The target is a predicted transcriptional regulator from Clostridium, or possibly one domain of it: MIGTAIKEAREEKGMTQQELGQMSFLSDKTISAIETGRRNLTKDNLRIICKELDNPFIYFQAASEVTGDVFNINWLDGEAADLHRAAVREKVVEEFDEAIQAISLVKTSKNPKTCTMEDVQNIVESIQETIDVYNASAIYIAVMCKEFNLNIQEMFKVQKEKLISRKYIKR

The starting binder is a 66-residue minibinder: MSSSEDEEERREIIRKARLLIDLFNEQKDWLVRLFRERGDDKSAEKVEFFFDAIIFILEFLVDLLS

Structure prediction before any mutation:
Amino acid sequence: MIGTAIKEAREEKGMTQQELGQMSFLSDKTISAIETGRRNLTKDNLRIICKELDNPFIYFQAASEVTGDVFNINWLDGEAADLHRAAVREKVVEEFDEAIQAISLVKTSKNPKTCTMEDVQNIVESIQETIDVYNASAIYIAVMCKEFNLNIQEMFKVQKEKLISRKYIKR
Amino acid sequence: MSSSEDEEERREIIRKARLLIDLFNEQKDWLVRLFRERGDDKSAEKVEFFFDAIIFILEFLVDLLS
Repeated sequence: MIGTAIKEAREEKGMTQQELGQMSFLSDKTISAIETGRRNLTKDNLRIICKELDNPFIYFQAASEVTGDVFNINWLDGEAADLHRAAVREKVVEEFDEAIQAISLVKTSKNPKTCTMEDVQNIVESIQETIDVYNASAIYIAVMCKEFNLNIQEMFKVQKEKLISRKYIKR
Repeated sequence: MSSSEDEEERREIIRKARLLIDLFNEQKDWLVRLFRERGDDKSAEKVEFFFDAIIFILEFLVDLLS
């Protein structure tokens, strides 16, 4: 839930609901309702809260909810979650290696109509490892942006302009 | 920790990310074709969106580390 991500980010900064409300121009009762899921976030309130908390994980949780958990970053909410820069970097390398290995087993030159059960299992595993790459990469980007005080919204805006200039996407 | 070790880890991440971008583009094209041949355009669109999102994240990661 996005409200849980907001609460955790606020508590990490040692901030009360009243303090967050003051900085985001919302009442403490509104912050409480957002954090408990009793009130939906508007896009404008989300932007302000994320700016004040300076925590990009809130955006990734919002993406998960909009897509029906397709981009879920659940490993961050476990008791053993380790967000130290070195541990996150090591996880990225590990997931990249696993994805490269899993994809090497997928026979993309083969006609889809002739796929065996083993081929289907390899495809499923490659997709699962692709999801792990997404999660690890998103987390690493978030940790690096937080570590170096980079605004993730501005960084994604810069990246979009680079992709446009390289002709990968249209304006 | 040594700045030389940090630099090597960064180069390793960049190298692997670029390899994955190429592999994900190939896999995206194959899976999109698979779903469209089966008349499942909805799944093809979701697969295309997913792979485009992960490729965007990896391109961003490469640029961030470069």

The site is a broad, mostly helical surface, which the binder covers with two helices. Binder helix 1 runs from target R89, across a hydrophobic patch around target F96, I100 and I103, to a loop carrying target T108 and P112. Binder helix 2 lies over target F71, T130, Y134, I141 and F156, with target Q159, K162 and R166 along a polar edge.

The structures and binding outcomes described here are all computed predictions, with nothing measured. Each design adds mutations to the template, the best binder so far, and is compared with it.

## Design 1: F49K/F60Y

F49K/F60Y is likely a major setback. In the template, binder F49 rests on target F71, and binder F60 sits among target I141, M155, F156 and Q159. The variant cannot be placed reliably on the target, so its contacts are unknown. Both mutations bring polar groups to largely hydrophobic surroundings, where shedding water may cost more than it returns.

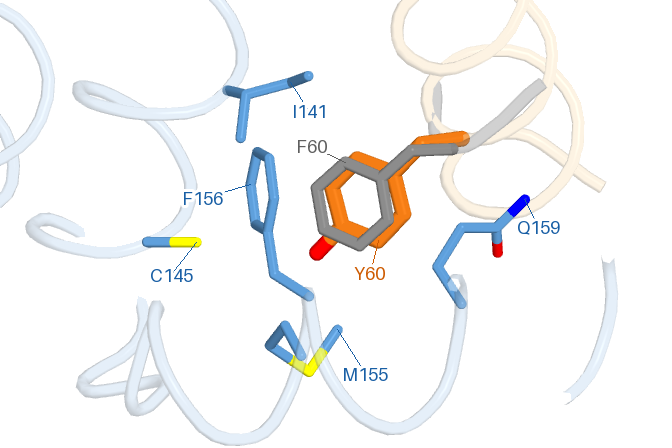
F60Y is shown with the old side chain in gray, the new one in orange, and target I141, C145, M155, F156 and Q159 in blue. Each close-up shows one of several predicted models, with close polar atoms joined by dashes; the text counts only contacts that most of the models share.

## Design 2: F60E/L64F

F60E/L64F is predicted to weaken binding greatly. Glutamate replaces the ring lying against target I141, M155 and F156, while phenylalanine enlarges a side chain that only grazed target M144, L150 and M155. No dependable bound structure emerges. Burying a charge at binder position 60 is a plausible cause, although crowding at 64 cannot be excluded.

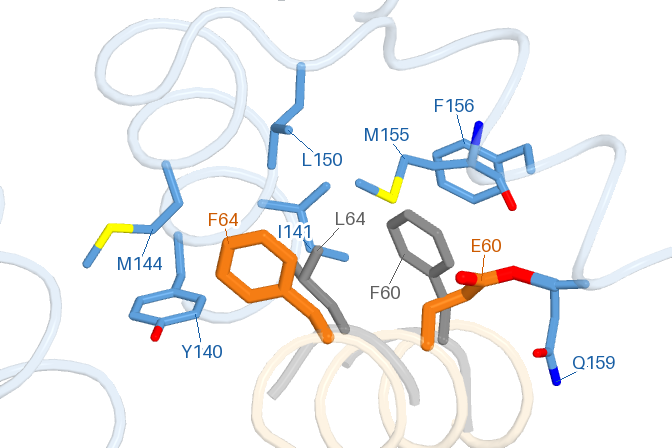
F60E and L64F are shown with target I141, M144, L150, M155 and F156.

## Design 3: F24L/L64E

Judged against the template, the F24L/L64E variant's predicted hold on the target is far looser. Binder F24, on helix 1, spans target I103, T130 and V133, and leucine may fill that space poorly. L64E meanwhile puts a charge beside the target's methionines. With the variant's position uncertain, either change could be responsible.

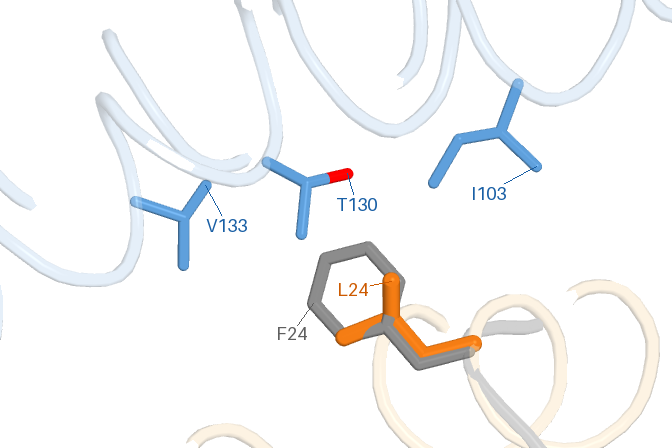
F24L is shown with target I103, T130 and V133.

## Design 4: I13V/L20R

Here I13V/L20R is examined, and modelled binding is sharply diminished. Binder I13 touches target R89 and V93, while binder L20 nestles among target F96, A99, I100 and V133. The variant has no trustworthy placement. Valine removes just one carbon, so the long, charged arginine in a hydrophobic patch is the likelier culprit, though the pair does not separate them.

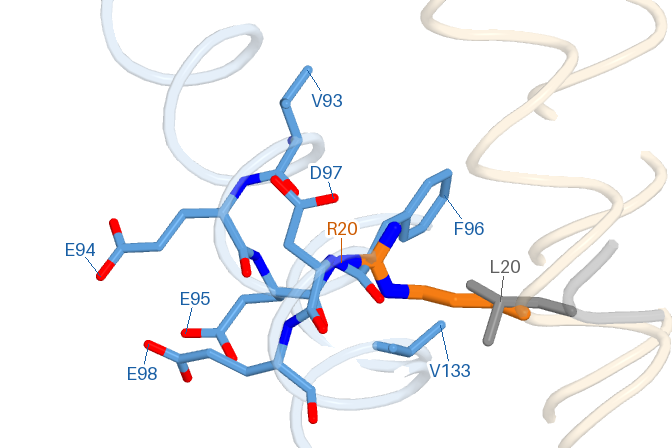
L20R, laid onto the earlier design's pose, is shown with target V93, F96, D97 and V133.

## Design 5: E9H/L19P

Adding E9H/L19P to the binder should make binding much weaker. In the template, binder E9 forms a salt bridge with target R89, and binder L19 leans on target I100. How the variant docks is unclear. Histidine lacks the negative charge for that bridge, and proline, which cannot donate a backbone hydrogen bond, may kink helix 1.

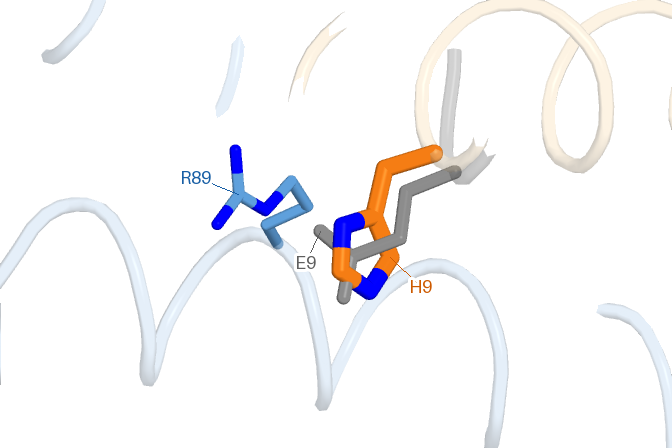
E9H is shown with target R89.

## Design 6: I13F/F50V

The binder with I13F/F50V is expected to fall far short of the template. One mutation adds bulk against target R89 and V93, and the other removes a helix 2 ring from target F71, T130 and I131. The model settles on no clear complex. Both replacements are hydrophobic, which suggests that size and shape matter as well as oiliness.

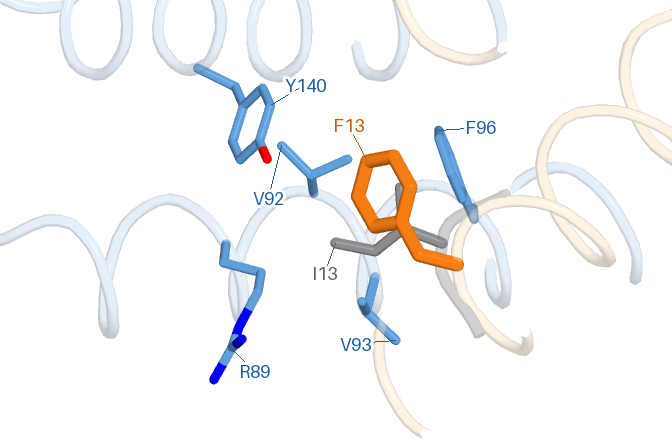
I13F is shown with target R89, V92, V93, F96 and Y140.

## Design 7: E26W/I57V

E26W/I57V is likely a setback. Binder E26 hydrogen-bonds to T108 in the target loop, and binder I57 fits against target Y134, S137 and I141. Tryptophan may forfeit that bond, and the shorter valine may leave a gap, but the variant's structure is too uncertain to confirm either.

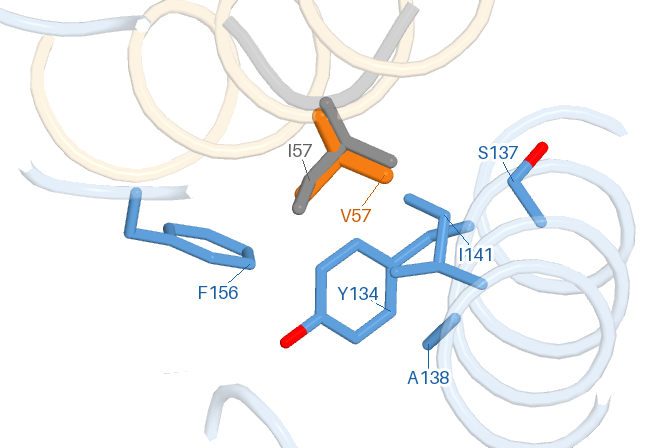
I57V is shown with target Y134, S137, A138, I141 and F156.

## Design 8: F51Q/F56L

F51Q/F56L weakens predicted binding. Binder F51 lay against target T130, which glutamine only brushes. Binder F56 covered target F156, Q159 and L163, whereas leucine reaches only L163. Elsewhere, binder F50 loses target T130, and hydrogen bonds to target T108 and Q159 disappear. Removing these rings from helix 2 seems to loosen the fit beyond their own neighbourhood.

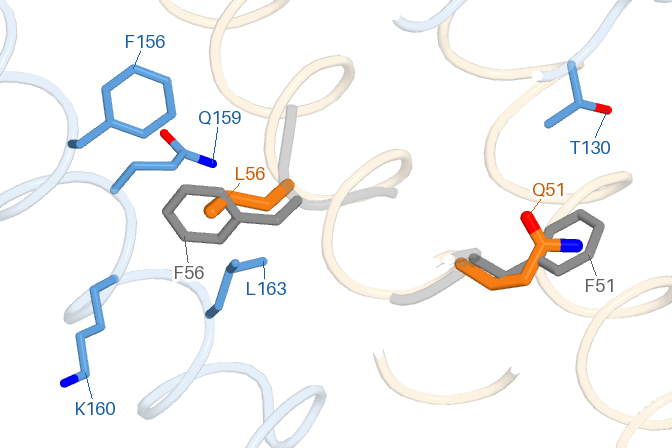
F56L and F51Q are shown with target T130, F156, Q159 and L163.

## Design 9: L34M/F56Y

Against the template, the L34M/F56Y variant's computed hold is about the same. Methionine keeps the contact with target P112, and tyrosine keeps those with target F156, Q159 and L163. Binder E59 loses its contacts with target Q159 and L163, and binder D63 its bridge to target R166, at no evident net cost. Read alongside design 8, this suggests that a ring suits binder position 56. The starting binder remains the template.

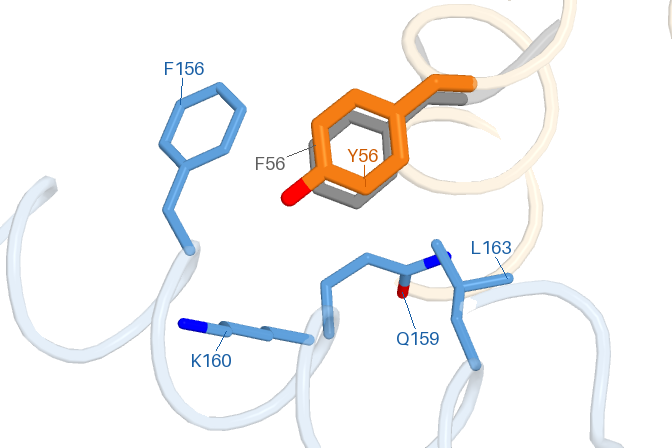
F56Y is shown with target F156, Q159, K160 and L163.

## Design 10: L19M/D63N

Here the mutations are L19M/D63N, and predicted binding is diminished. Methionine is a more flexible partner than leucine for target I100, and neutral asparagine cannot keep binder D63's salt bridges to target K162 and R166. No reliable complex is available to show which change matters.

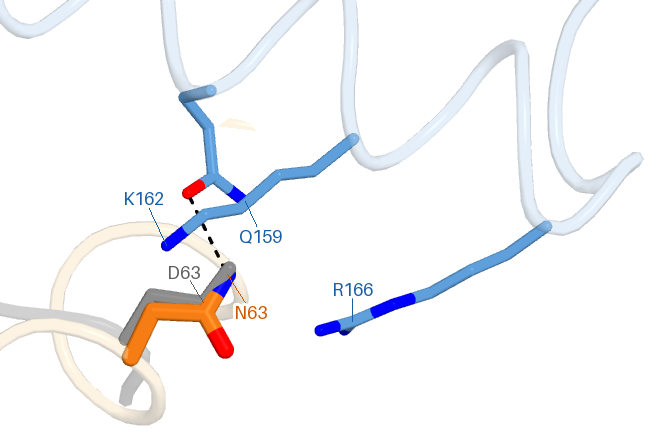
D63N is shown with target Q159, K162 and R166.

## Design 11: I57L/D63N

Adding I57L/D63N should make binding tighter. Leucine at binder position 57 keeps target Y134 and trades target S137 and I141 for the target's own F60. Binder N63 exchanges the salt bridges for a hydrogen bond to target Q159, while binder E59 loses its bond to that residue and its contact with target L163.

Since D63N also appears in design 10, the different outcomes probably reflect its partner mutation. Leucine branches farther from the backbone than isoleucine or valine and favors helices, which may help here. This design becomes the template.

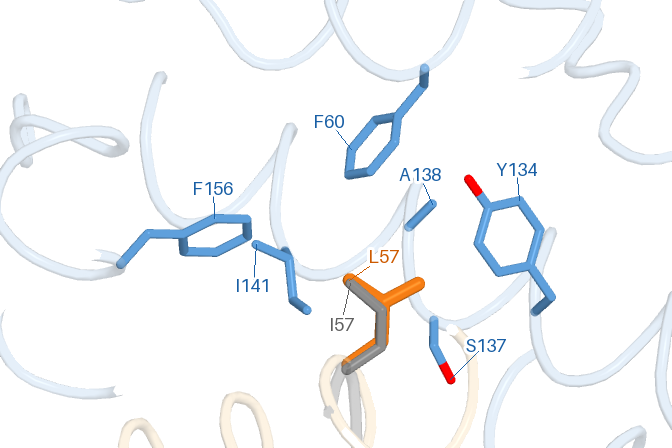
I57L is shown with target F60, Y134, S137, A138 and I141.

## Design 12: W30Y/E59Q

The binder with W30Y/E59Q is predicted to outbind the template. Tyrosine stays against target T108 and P112, but gives up tryptophan's contacts with target C115 and I123 and its hydrogen bonds to the loop backbone. Binder Q59 restores a backbone hydrogen bond with target Q159, which E59 only skimmed, and binder F51 regains target T130. These mixed changes do not fully explain the gain. Both mutations are carried forward.

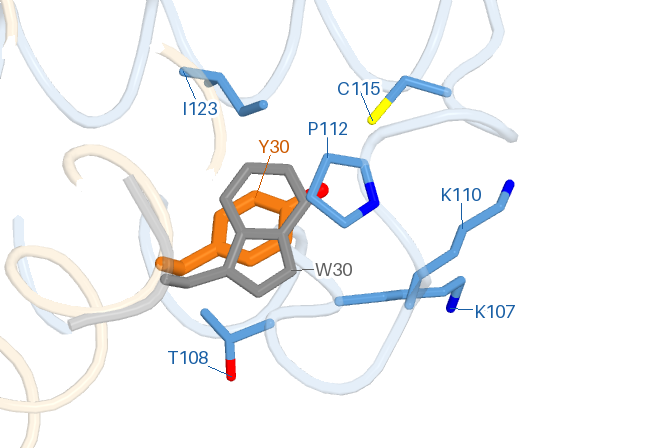
W30Y is shown with target T108, K110, P112, C115 and I123.

## Design 13: L23E/F60L

L23E/F60L is likely a severe setback. Binder L23 touched target I100 and I103, and glutamate retains only I103. Leucine at binder position 60 keeps phenylalanine's partners. Elsewhere, binder L64 gains target M155 and binder E9 stops resting on target R89.

The contacts change little for so large a drop. A charge against the hydrophobic patch may be costly, or leucine may touch the same walls as phenylalanine without filling the space.

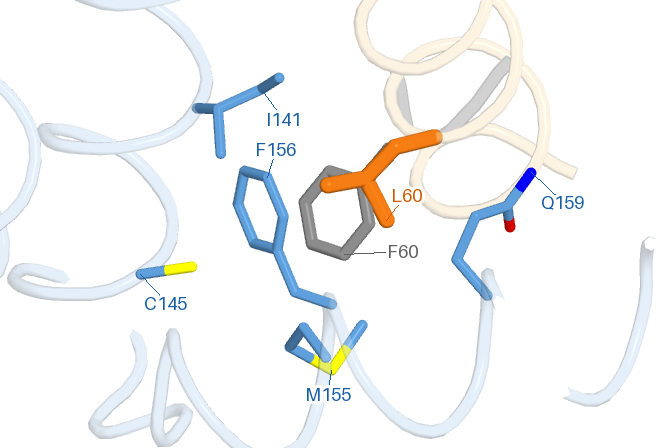
F60L is shown with target I141, C145, M155, F156 and Q159.

## Design 14: E9Q/L34Y

E9Q/L34Y has little effect on computed binding. Glutamine replaces the salt bridge to target R89 with a hydrogen bond and also reaches target V93. Tyrosine keeps target P112 and adds target C115. Other binder residues gain contacts with target V92, P112 and K113, while binder L23 loses target I100. Extra contacts near the ends of the site evidently need not add up to a gain, and the template stays.

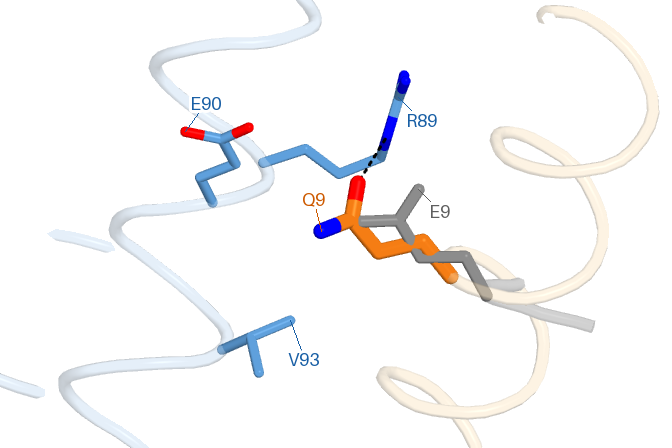
E9Q is shown with target R89, E90 and V93.

## Design 15: F50P/Q59W

Compared with the template, the F50P/Q59W variant's modelled hold is much looser. Binder F50 lay on target F71, T130 and I131, whereas proline makes no lasting contact. Tryptophan exchanges the bond with target Q159 for contact with target L163 and Y168. Binder L31, F51 and L61 also lose contacts. Proline probably does double harm, removing a ring and distorting helix 2, though tryptophan's share is unknown.

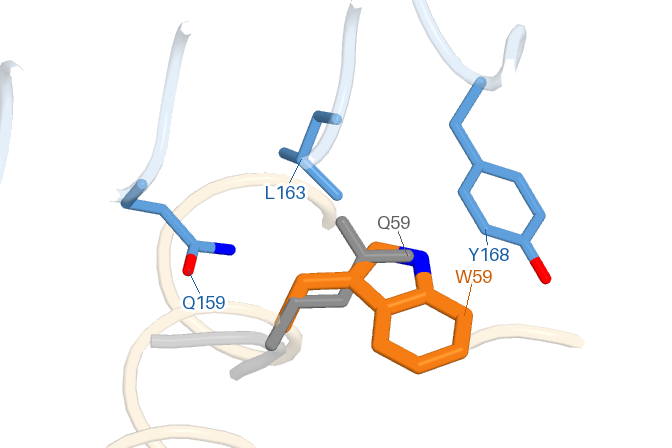
Q59W is shown with target Q159, L163 and Y168.

## Design 16: F24Y/Q27E

Here F24Y/Q27E is examined, and predicted binding is enhanced. Tyrosine stays on target I103 and T130, lets go of target V133, and adds a hydrogen bond to T130. Glutamate keeps binder Q27's bond to target S126 but not its packing against target I103 and V106. Binder F50 gains target I127, while binder L23 and F51 lose target I100 and T130, respectively.

A hydroxyl can pay its way in an interface when it finds a partner, as this one appears to, although Q27E may contribute too. Both mutations enter the template.

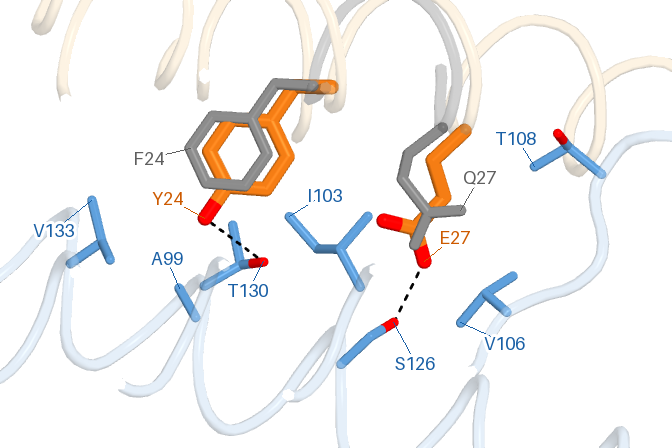
F24Y and Q27E are shown with target I103, V106, S126, T130 and V133.

## Design 17: R33D/I54V

Adding R33D/I54V should leave binding about the same. Aspartate loses arginine's contact with target P112, and valine keeps target T130 and Y134 but not V133. Binder L58 picks up target V133, and binder D6 gains a salt bridge to target R85. Such gains may offset the losses, which include contacts with target T67 and Q159. Neither mutation is kept.

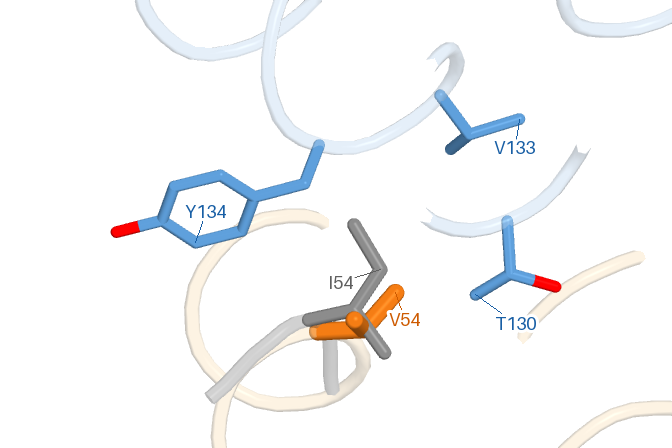
I54V is shown with target T130, V133 and Y134.

## Design 18: L34M/A53N

The binder with L34M/A53N is expected to outbind the template. Both positions keep their partners, target P112 and F71 respectively. Farther away, binder I13 gains target Y140 and binder L64 gains target M144, while hydrogen bonds to target Q159 and binder F56's contact with target L163 vanish. The local contacts do not explain the gain, which may reflect a small shift of the whole binder. This design becomes the template.

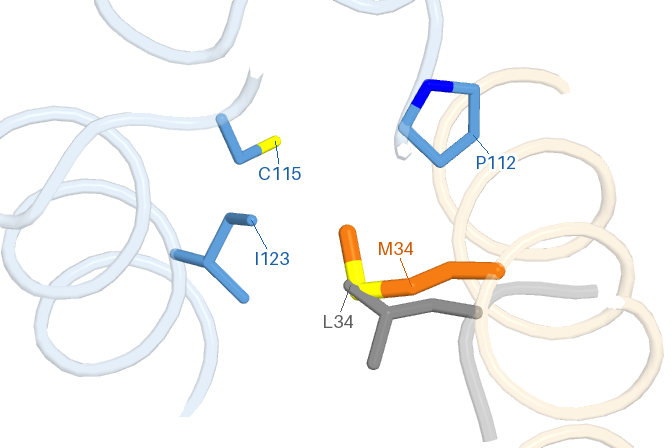
L34M is shown with target P112, C115 and I123.

## Design 19: Y24A/I54S

Y24A/I54S is likely a setback. Alanine loses tyrosine's packing on target I103 and T130 along with its hydrogen bond, and serine scarcely reaches target T130 and Y134. Binder K16, L23 and E27 gain contacts, while binder I13, F50 and L57 lose some. Shrinking side chains from both helices probably leaves a hollow over target T130, and the mutations are dropped.

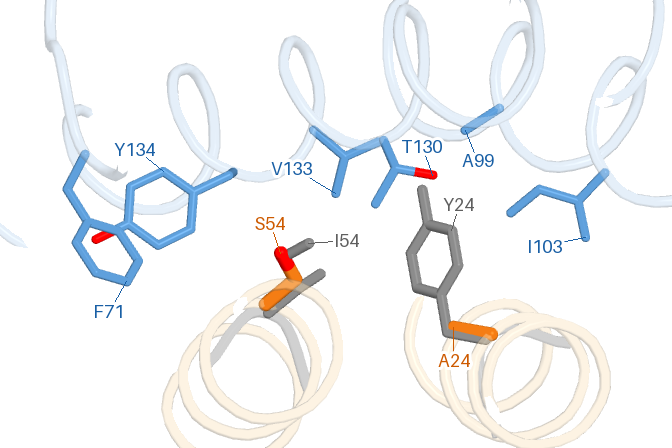
I54S and Y24A are shown with target I103, T130, V133 and Y134.

## The resulting binder

The best design overall is design 18, which carries F24Y/Q27E/W30Y/L34M/A53N/I57L/E59Q/D63N and is predicted to bind far better than the starting binder, with a confidently modelled interface.

Its sequence is: MSSSEDEEERREIIRKARLLIDLYNEEKDYLVRMFRERGDDKSAEKVEFFFDNIIFLLQFLVNLLS

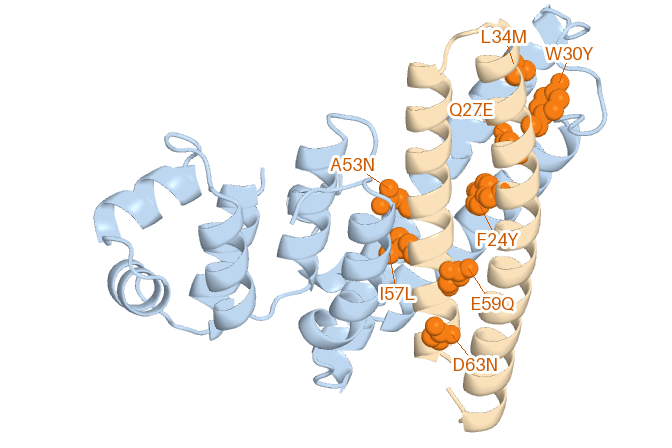
The whole final complex is shown with the target in pale blue, the binder in pale orange, and side chains that differ from the start as orange spheres.

## What the target wants

Because mutations come in pairs, preferences at single positions are inferences. The predictions favor a continuous hydrophobic face across both helices. On helix 1, binder I13, L19, L20 and L23 supply aliphatic side chains for target V93, F96, I100 and I103. On helix 2, they favor phenylalanine at binder position 50 against target F71 and I131, phenylalanine or tyrosine at 56 against target F156, leucine at 57 against target Y134, and phenylalanine at 60 against target I141 and M155. Binder position 54 appears to accept isoleucine or valine.

Polar groups are favored where they have partners: binder Y24 with target T130, binder E27 with target S126, and binder D6, E9 and K16 with target R85, R89 and D97. The binder positions facing the target's P112 loop, 30, 33 and 34, seem tolerant, and salt bridges from binder position 63 appear dispensable.

The predictions disfavor designs that put proline inside either helix, bring charge to hydrophobic binder positions such as 20, 23, 49, 60 and 64, or replace the rings at 24, 50, 56 and 60 with smaller side chains.